The surface this nanobody covers is part helix and part loop, with a cluster of glutamates on one side and a largely hydrophobic stretch near the end of the chain on the other. It belongs to a putative transcriptional regulator.

The target's sequence: MEKKYLEHIVSLEELKASHYRVLLLLNIDKLTQTDIARKLDIKRQNVNKIFKTLIEYGLIEEVETVGKSKFFKAVDPKKINLNIPGQLKFV

The starting nanobody: EVQLVESGGGLVQPGRSLTLSCAASGFTVRYNITGWYRQAPGKQRELVAAIYAKSISYADSVKGRFTISRDNAKNSIYLQMNSLRPEDTALYYCAARHVSSTKVYWGQGTQVTVSS

Predicted complex (target, then binder):
């Protein structure tokens, strides 16, 4: 499961170094876009673009709202379903 | 609203080629598992080919003859069918599913008939 997940995310050609850095941080803790911008020293608008891409691939999700702050975390790898209906799983 | 529209089916002689197209709307093919299924009369629907990211899968019966491809700019997937046989005769469906969901979206199908 984790091996297949890692192979999957590295195969995504749209993901660049900054996407992987964000994804790694969100595997460690739940963070806001502002937290990410500060930790990685990147502009908030670039964080927003990275988040949109990661959300589209189903790799991160919003998990909590505290006041106006939205916290995100990496989606549990076990919830990512790479099975093809009617055949063996992707490798 | 999600839609998948297949085209390119027809009647062809054995040994000939066809290209099927599937235009998607309401979602982005890049972010989804997409593929082709077929159903012959009296048989179960079966997977023909699927593509997601860099991964491609084929049914054993079509390996070496069929090629799936994806054009992200046109939001479309294709099936190149070479060396067609009478047993390839079926209604061919385009299908899509996001990795975070169990919901499968289906097109209406395009008929492929291989006969002398």
């Amino acid at each position: 499961m984790e091996k297949k997940y890692l192979e999957h995310i590295v195969s995504l050609e749209e993901l660049k170094a900054s996407h992987y850095r964000v994804l790694l941080l969100l595997n460690i803790d739940k963070l806001t876009q502002t937290d990410i911008a500060r930790k990685l020293d990147i502009k908030r608008q670039n964080v927003n673009k990275i988040f949109k891409t990661l959300i589209e691939y189903g790799l991160i999700e919003e998990v909590e709202t505290v006041g106006k702050s939205k916290f995100f975390k990496a989606v549990d790898p076990k919830k990512i379903n790479l099975n093809i209906p009617g055949q063996l799983k992707f490798v | 609203e999600v839609q998948l529209v297949e085209s390119g089916g027809g009647l062809v002689q054995p040994g000939r080629s066809l290209t099927l197209s599937c235009a998607a709307s309401g979602f982005t093919v890049r972010y989804n598992i997409t593929g082709w299924y077929r159903q012959a009369p009296g048989k179960q629907r079966e997977l023909v080919a699927a593509i997601y990211a860099k991964s491609i899968s084929y049914a054993d019966s079509v390996k070496g003859r069929f090629t799936i491809s994806r054009d992200n700019a046109k939001n479309s997937i294709y099936l190149q069918m070479n060396s067609l046989r009478p047993e390839d005769t079926a209604l061919y469906y385009c299908a899509a599913r996001h990795v975070s969901s169990t919901k499968v979206y289906w097109g209406q199908g395009t008929q492929v008939t291989v006969s002398s």

All structures and binding effects here are computed predictions, not measurements. Residues are numbered sequentially along each chain, not by an antibody scheme, and the binder's three variable loops are called CDR1, CDR2 and CDR3. Each step starts from the best design so far and is compared with it.

Problem: What is the net effect on binding of Y31A/S55R/S57T/H98Q?

Solution: A predicted gain, and all four changes are kept. In CDR3, His98 hydrogen-bonds to the backbone of target Glu56, while Gln98 bonds to the backbones of both Ile55 and Glu56 and rests against Gly58. Binder Ser100 also gains a bond to that glycine's backbone.

In CDR1, Ala31 gives up the tyrosine's hydrogen bond to target Glu14 but stays against Glu56 and Tyr57. In CDR2, Thr57 gains a bond to target Gln87, while positions 52 and 55 lose their packing with target Phe90. No single change can take the credit.

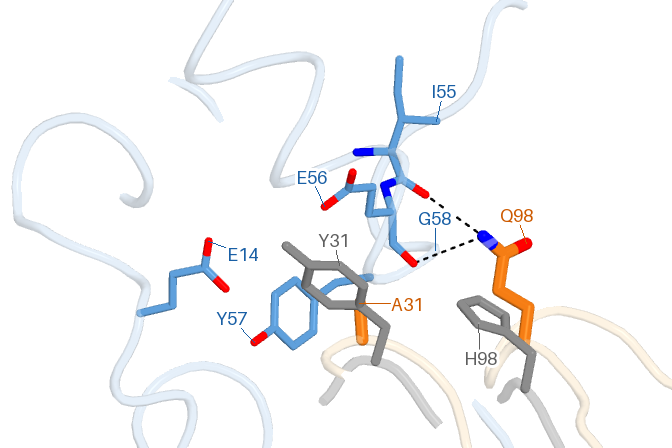
H98Q and Y31A near target Glu14 and Ile55 to Gly58, with old side chains in gray, new ones in orange and target residues in blue. Each close-up shows one of several predicted models, with close polar atoms joined by dashes; a bond that most other predictions lack is treated as absent in the text.

Problem: Does Q98W bring about stronger binding?

Solution: No, predicted binding weakens sharply. Gln98 bonds to the backbone of target Ile55 and Glu56, but with tryptophan the binder cannot be placed reliably. The large ring probably does not fit where the slim amide does.

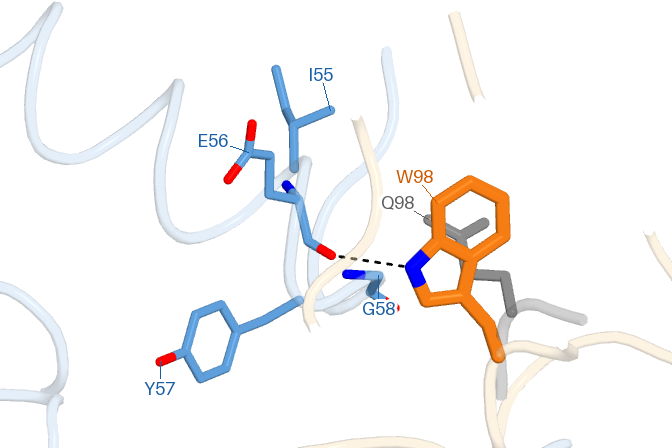
Q98W beside target Ile55, Glu56, Tyr57 and Gly58.

Problem: Does N32Y make this nanobody a better binder?

Solution: Yes, it is predicted to, and Tyr32 stays. Old and new side chains alike only graze target Glu56. The gains appear elsewhere: binder Thr28 hydrogen-bonds to that glutamate, and binder Ala50 and Tyr52 settle against target Phe90. The tyrosine may act indirectly, by adjusting how CDR1 sits.

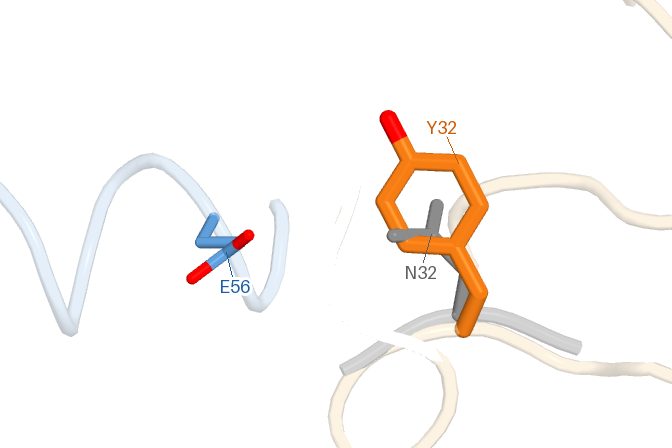
N32Y beside target Glu56.

Problem: Does I33M/Y52N/R55G/I56V reduce the binder's hold on the target?

Solution: Yes, the modelled hold is greatly reduced. Tyr52 hydrogen-bonds to target His8 and lies against His8, Leu82 and Phe90, whereas Asn52 hardly reaches Leu82. Gly55 loses the arginine's contact with target Phe90, Val56 makes no lasting contact, and Met33 trades target Ile84 and Phe90 for Leu82, Asn83 and Pro85. Thinning out CDR2 is a plausible cause, though the four effects cannot be separated.

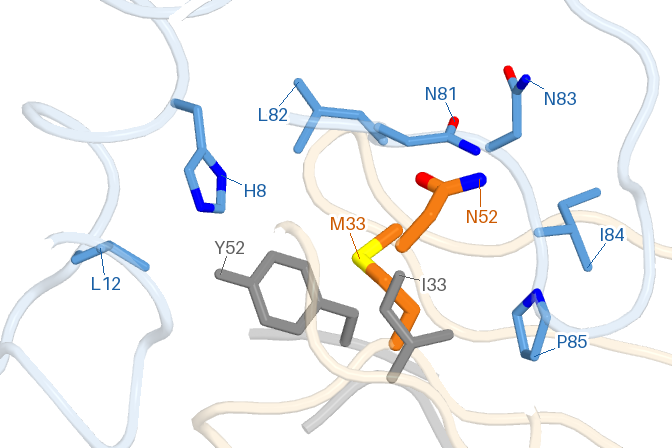
I33M and Y52N with target His8, Leu12 and Asn81 to Pro85.

Problem: What is the net effect of A31W?

Solution: A loss in predicted binding. Trp31 keeps the alanine's contacts with target Glu56 and Tyr57 and adds Thr53, but binder Ala50 and Thr57 come away from target Phe90. Making room for a big ring against the helix may cost packing elsewhere.

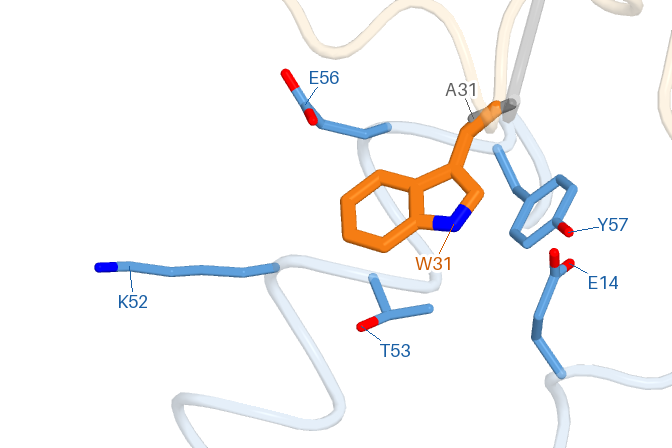
A31W with target Glu14, Lys52, Thr53, Glu56 and Tyr57.

Problem: Does K54Y give stronger binding than the best design so far?

Solution: No, binding is expected to weaken. Lys54 in CDR2 forms a salt bridge with target Glu13. Tyrosine still leans on that glutamate but cannot pair with its charge, which suggests that the charge is what counts here. Binder Arg55 also slips off target Phe90.

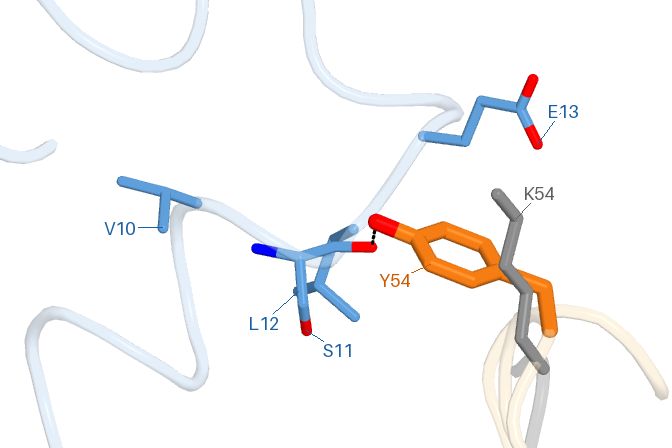
K54Y beside target Val10 to Glu13.

Problem: Does V99S make for a better binder?

Solution: No, the prediction is about the same, so Val99 stays. Valine nestles against target Ile80 and Leu82. Serine gives that up but hydrogen-bonds to the backbone of target Tyr57, and both keep a main-chain bond with target Asn81. The new polar contact may offset the lost packing, along with a lost bond from binder Arg97 to target Asn83.

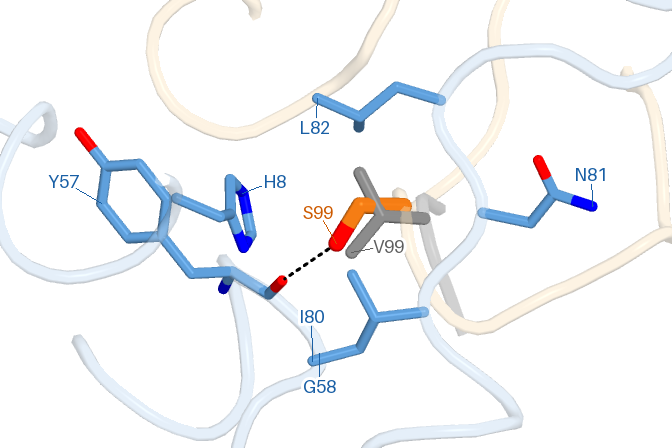
V99S among target His8, Tyr57, Gly58 and Ile80 to Leu82.

Problem: Does F27L/A31V/I51K/R97Y loosen the hold on the target?

Solution: Yes, the computed hold is far weaker. Beforehand, Arg97 bonds to the backbone of target Asn81 and Asn83, Ala31 sits against target Glu56 and Tyr57, and Phe27 and Ile51 make little or no contact. The variant has no dependable bound arrangement, so the damage cannot be traced to one change.

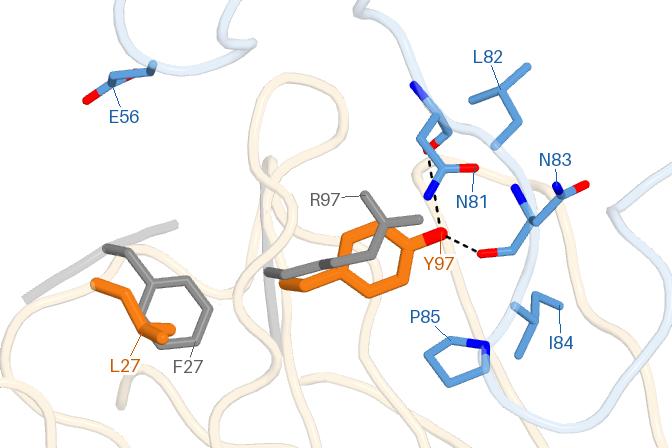
R97Y and F27L with target Glu56 and Asn81 to Pro85.

Problem: What does R97S do to binding overall?

Solution: It brings a predicted loss. The long arginine donates hydrogen bonds to the backbone of target Asn81 and Asn83, while serine makes no stable contact and is presumably too short to reach. A new contact between binder Ser100 and target Val75 does not make up the difference.

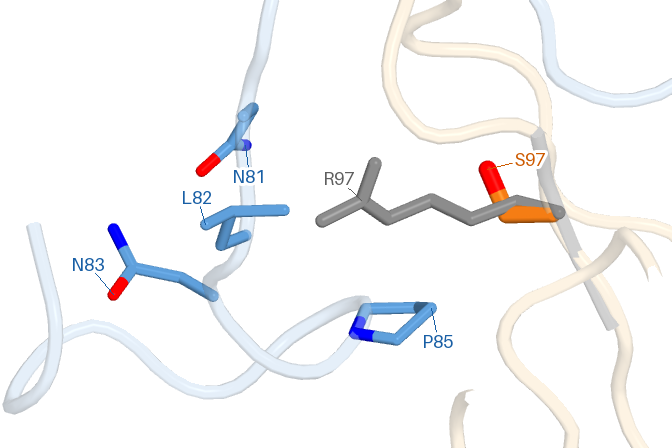
R97S near target Asn81, Leu82, Asn83 and Pro85.

Problem: Does I33K strengthen binding?

Solution: No, modelled binding becomes much weaker. Ile33 lies against the hydrophobic target residues Ile84 and Phe90. Lysine instead bonds to the backbone of target Leu82, and the binder shifts, taking its Leu47 off target Ile84 and its Tyr52 and Arg55 off target Phe90. A charge seems poorly suited to this greasy patch.

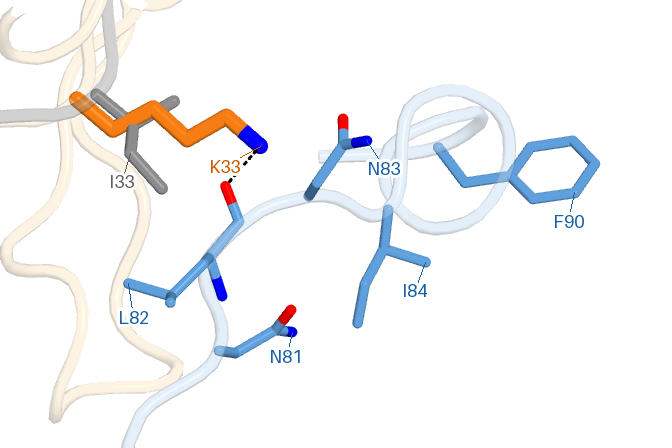
I33K with target Asn81 to Ile84 and Phe90.

Problem: Is the nanobody a better binder with I51W?

Solution: No, it is predicted to be a worse one. Ile51 only brushes target Phe90, and Trp51 has no consistent contact. Yet binder Ala50, Tyr52 and Arg55 all lose their packing with that phenylalanine, so the bulky ring may disturb the shape of CDR2.

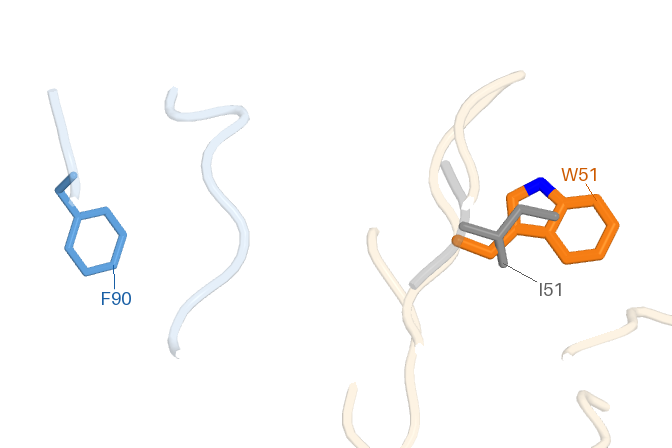
I51W with target Phe90.

Problem: Does A53F reduce how well the binder holds on?

Solution: Yes, the expected hold is reduced. Ala53 scarcely meets target Leu12, while Phe53 presses against both Leu12 and Tyr57. The binder shifts, however. It gains contacts, including a salt bridge from its Arg30 to target Glu13, but its Ala50 and Tyr52 leave target Phe90 and its Lys54 stops packing against Glu13. The extra local contact apparently comes at the expense of overall fit.

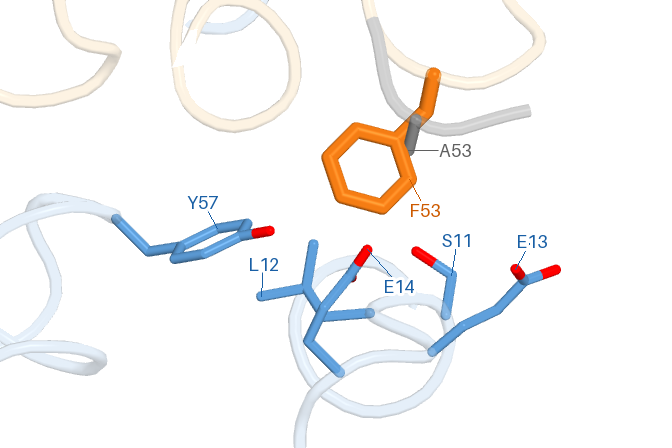
A53F near target Ser11 to Glu14 and Tyr57.

Problem: What is the net result of V99I?

Solution: A loss in computed binding. Like valine, isoleucine touches target Ile80 and Leu82 and keeps the main-chain bond with Asn81. The contacts do not explain the result, though the site may be too tight for an extra carbon.

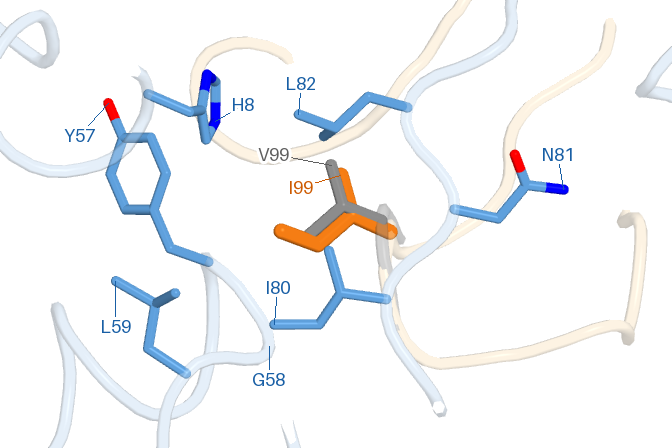
V99I among target His8, Tyr57 to Leu59 and Ile80 to Leu82.

Problem: Does V99D lead to stronger binding?

Solution: No, predicted binding falls steeply, and no trustworthy placement of the binder emerges. Aspartate would put a negative charge where valine meets target Ile80 and Leu82. Since polar serine is tolerated, the cost of burying a charge is a likelier cause than polarity alone.

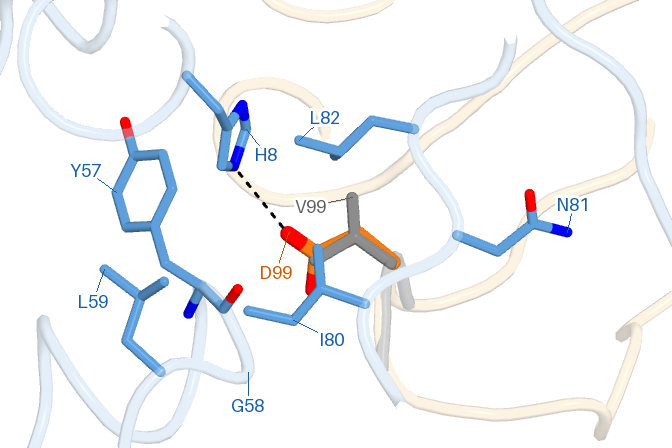
V99D with target His8, Tyr57 to Leu59 and Ile80 to Leu82.

Problem: Does T28R make this a better binder?

Solution: Yes, a far better one by prediction, and Arg28 is carried forward. Thr28 offers a hydrogen bond to target Glu56. Arginine forms salt bridges with both Glu14 and Glu56, lies along Glu56 and bonds to it through its own backbone. A long, positive side chain seems well matched to this acidic pair.

The end of the target chain also changes partners. Its Phe90 leaves binder Ala50, Tyr52 and Arg55 for framework Arg45, and its Leu88 meets framework Tyr37 and Trp106.

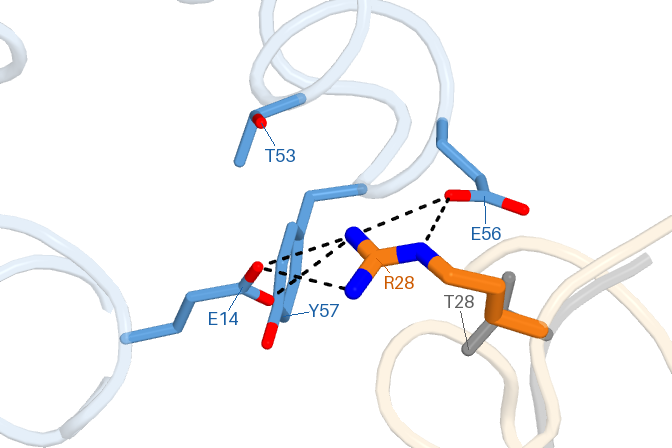
T28R with target Glu14, Thr53, Glu56 and Tyr57.

Problem: Does Q98N weaken the binder's grip?

Solution: Yes, the modelled grip weakens. Gln98 bonds to the backbone of target Ile55 and Glu56, while Asn98 keeps only the bond to Glu56. The amide is the same but the side chain is one carbon shorter, which points to reach as the issue.

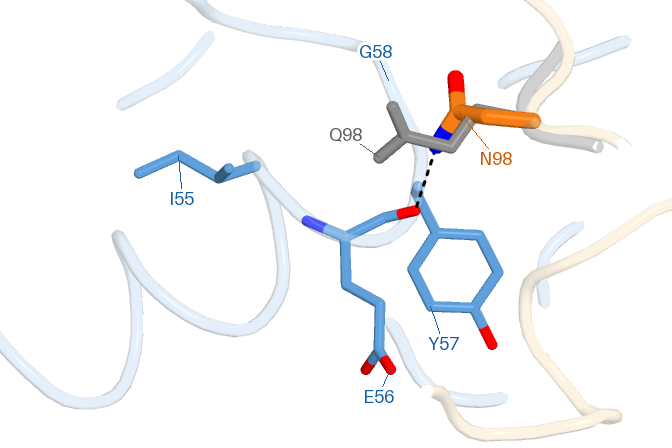
Q98N beside target Ile55 to Gly58.

Problem: What is the net effect on binding of R28Q?

Solution: A large predicted loss. Glutamine keeps the packing and the backbone bond with target Glu56, but the salt bridges to Glu14 and Glu56 vanish. The framework contacts with target Leu88 and Phe90 go too, and Phe90 returns to binder Arg55. With neutral threonine and glutamine both well behind arginine, positive charge is the likely advantage.

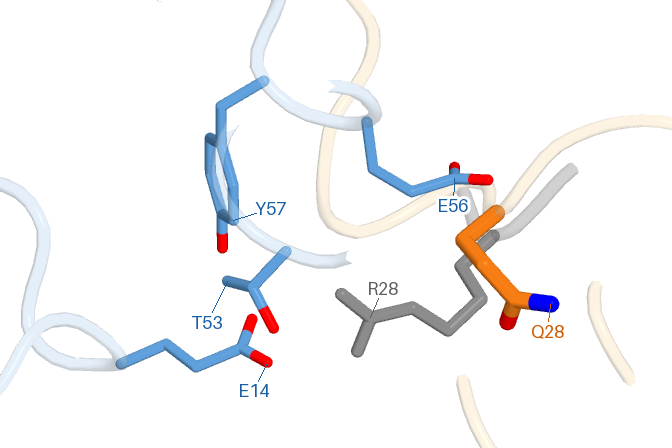
R28Q with target Glu14, Thr53, Glu56 and Tyr57.

The best design overall comes from the T28R step and carries T28R/Y31A/N32Y/S55R/S57T/H98Q. It is predicted to bind far better than the starting nanobody, and its interface is modelled with confidence.

Its sequence: EVQLVESGGGLVQPGRSLTLSCAASGFRVRAYITGWYRQAPGKQRELVAAIYAKRITYADSVKGRFTISRDNAKNSIYLQMNSLRPEDTALYYCAARQVSSTKVYWGQGTQVTVSS

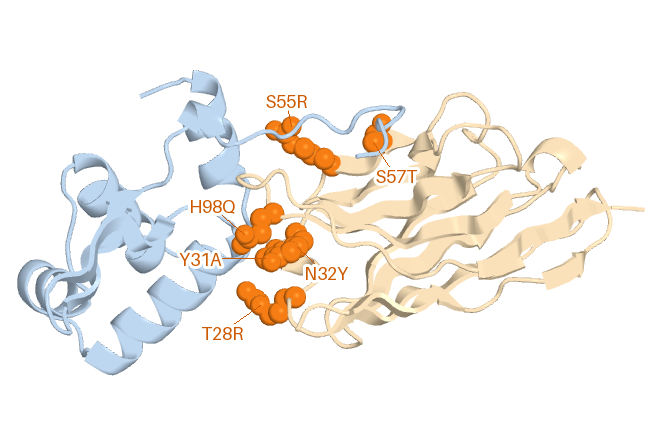
The whole final complex, with the target in pale blue, the binder in pale orange and side chains that differ from the start as orange spheres.

So what does this target want from a binder? At its glutamates, the predictions favor positive side chains: Arg28 for target Glu14 and Glu56, and Lys54 for target Glu13. Binder Arg30 also pairs with Glu14, though no step tests it. Along the target's exposed backbone they favor long hydrogen-bond donors, with Gln98 reaching target Ile55 and Glu56, and Arg97 reaching target Asn81 and Asn83.

Against the hydrophobic stretch, the favored design puts Ile33, Leu47 and Ala50 on target Ile84, Tyr52 on target Leu82 and nearby His8, and framework residues on target Leu88 and Phe90. Tyrosine is preferred to asparagine at binder position 32, and position 99 does best with something small and uncharged, either valine or serine.

The predictions argue against a charge at binder position 33 or 99, shorter side chains at 97 or 98, neutral ones at 28 or 54, and bulky rings at 31, 51, 53 or 98, even where such a ring touches more of the target.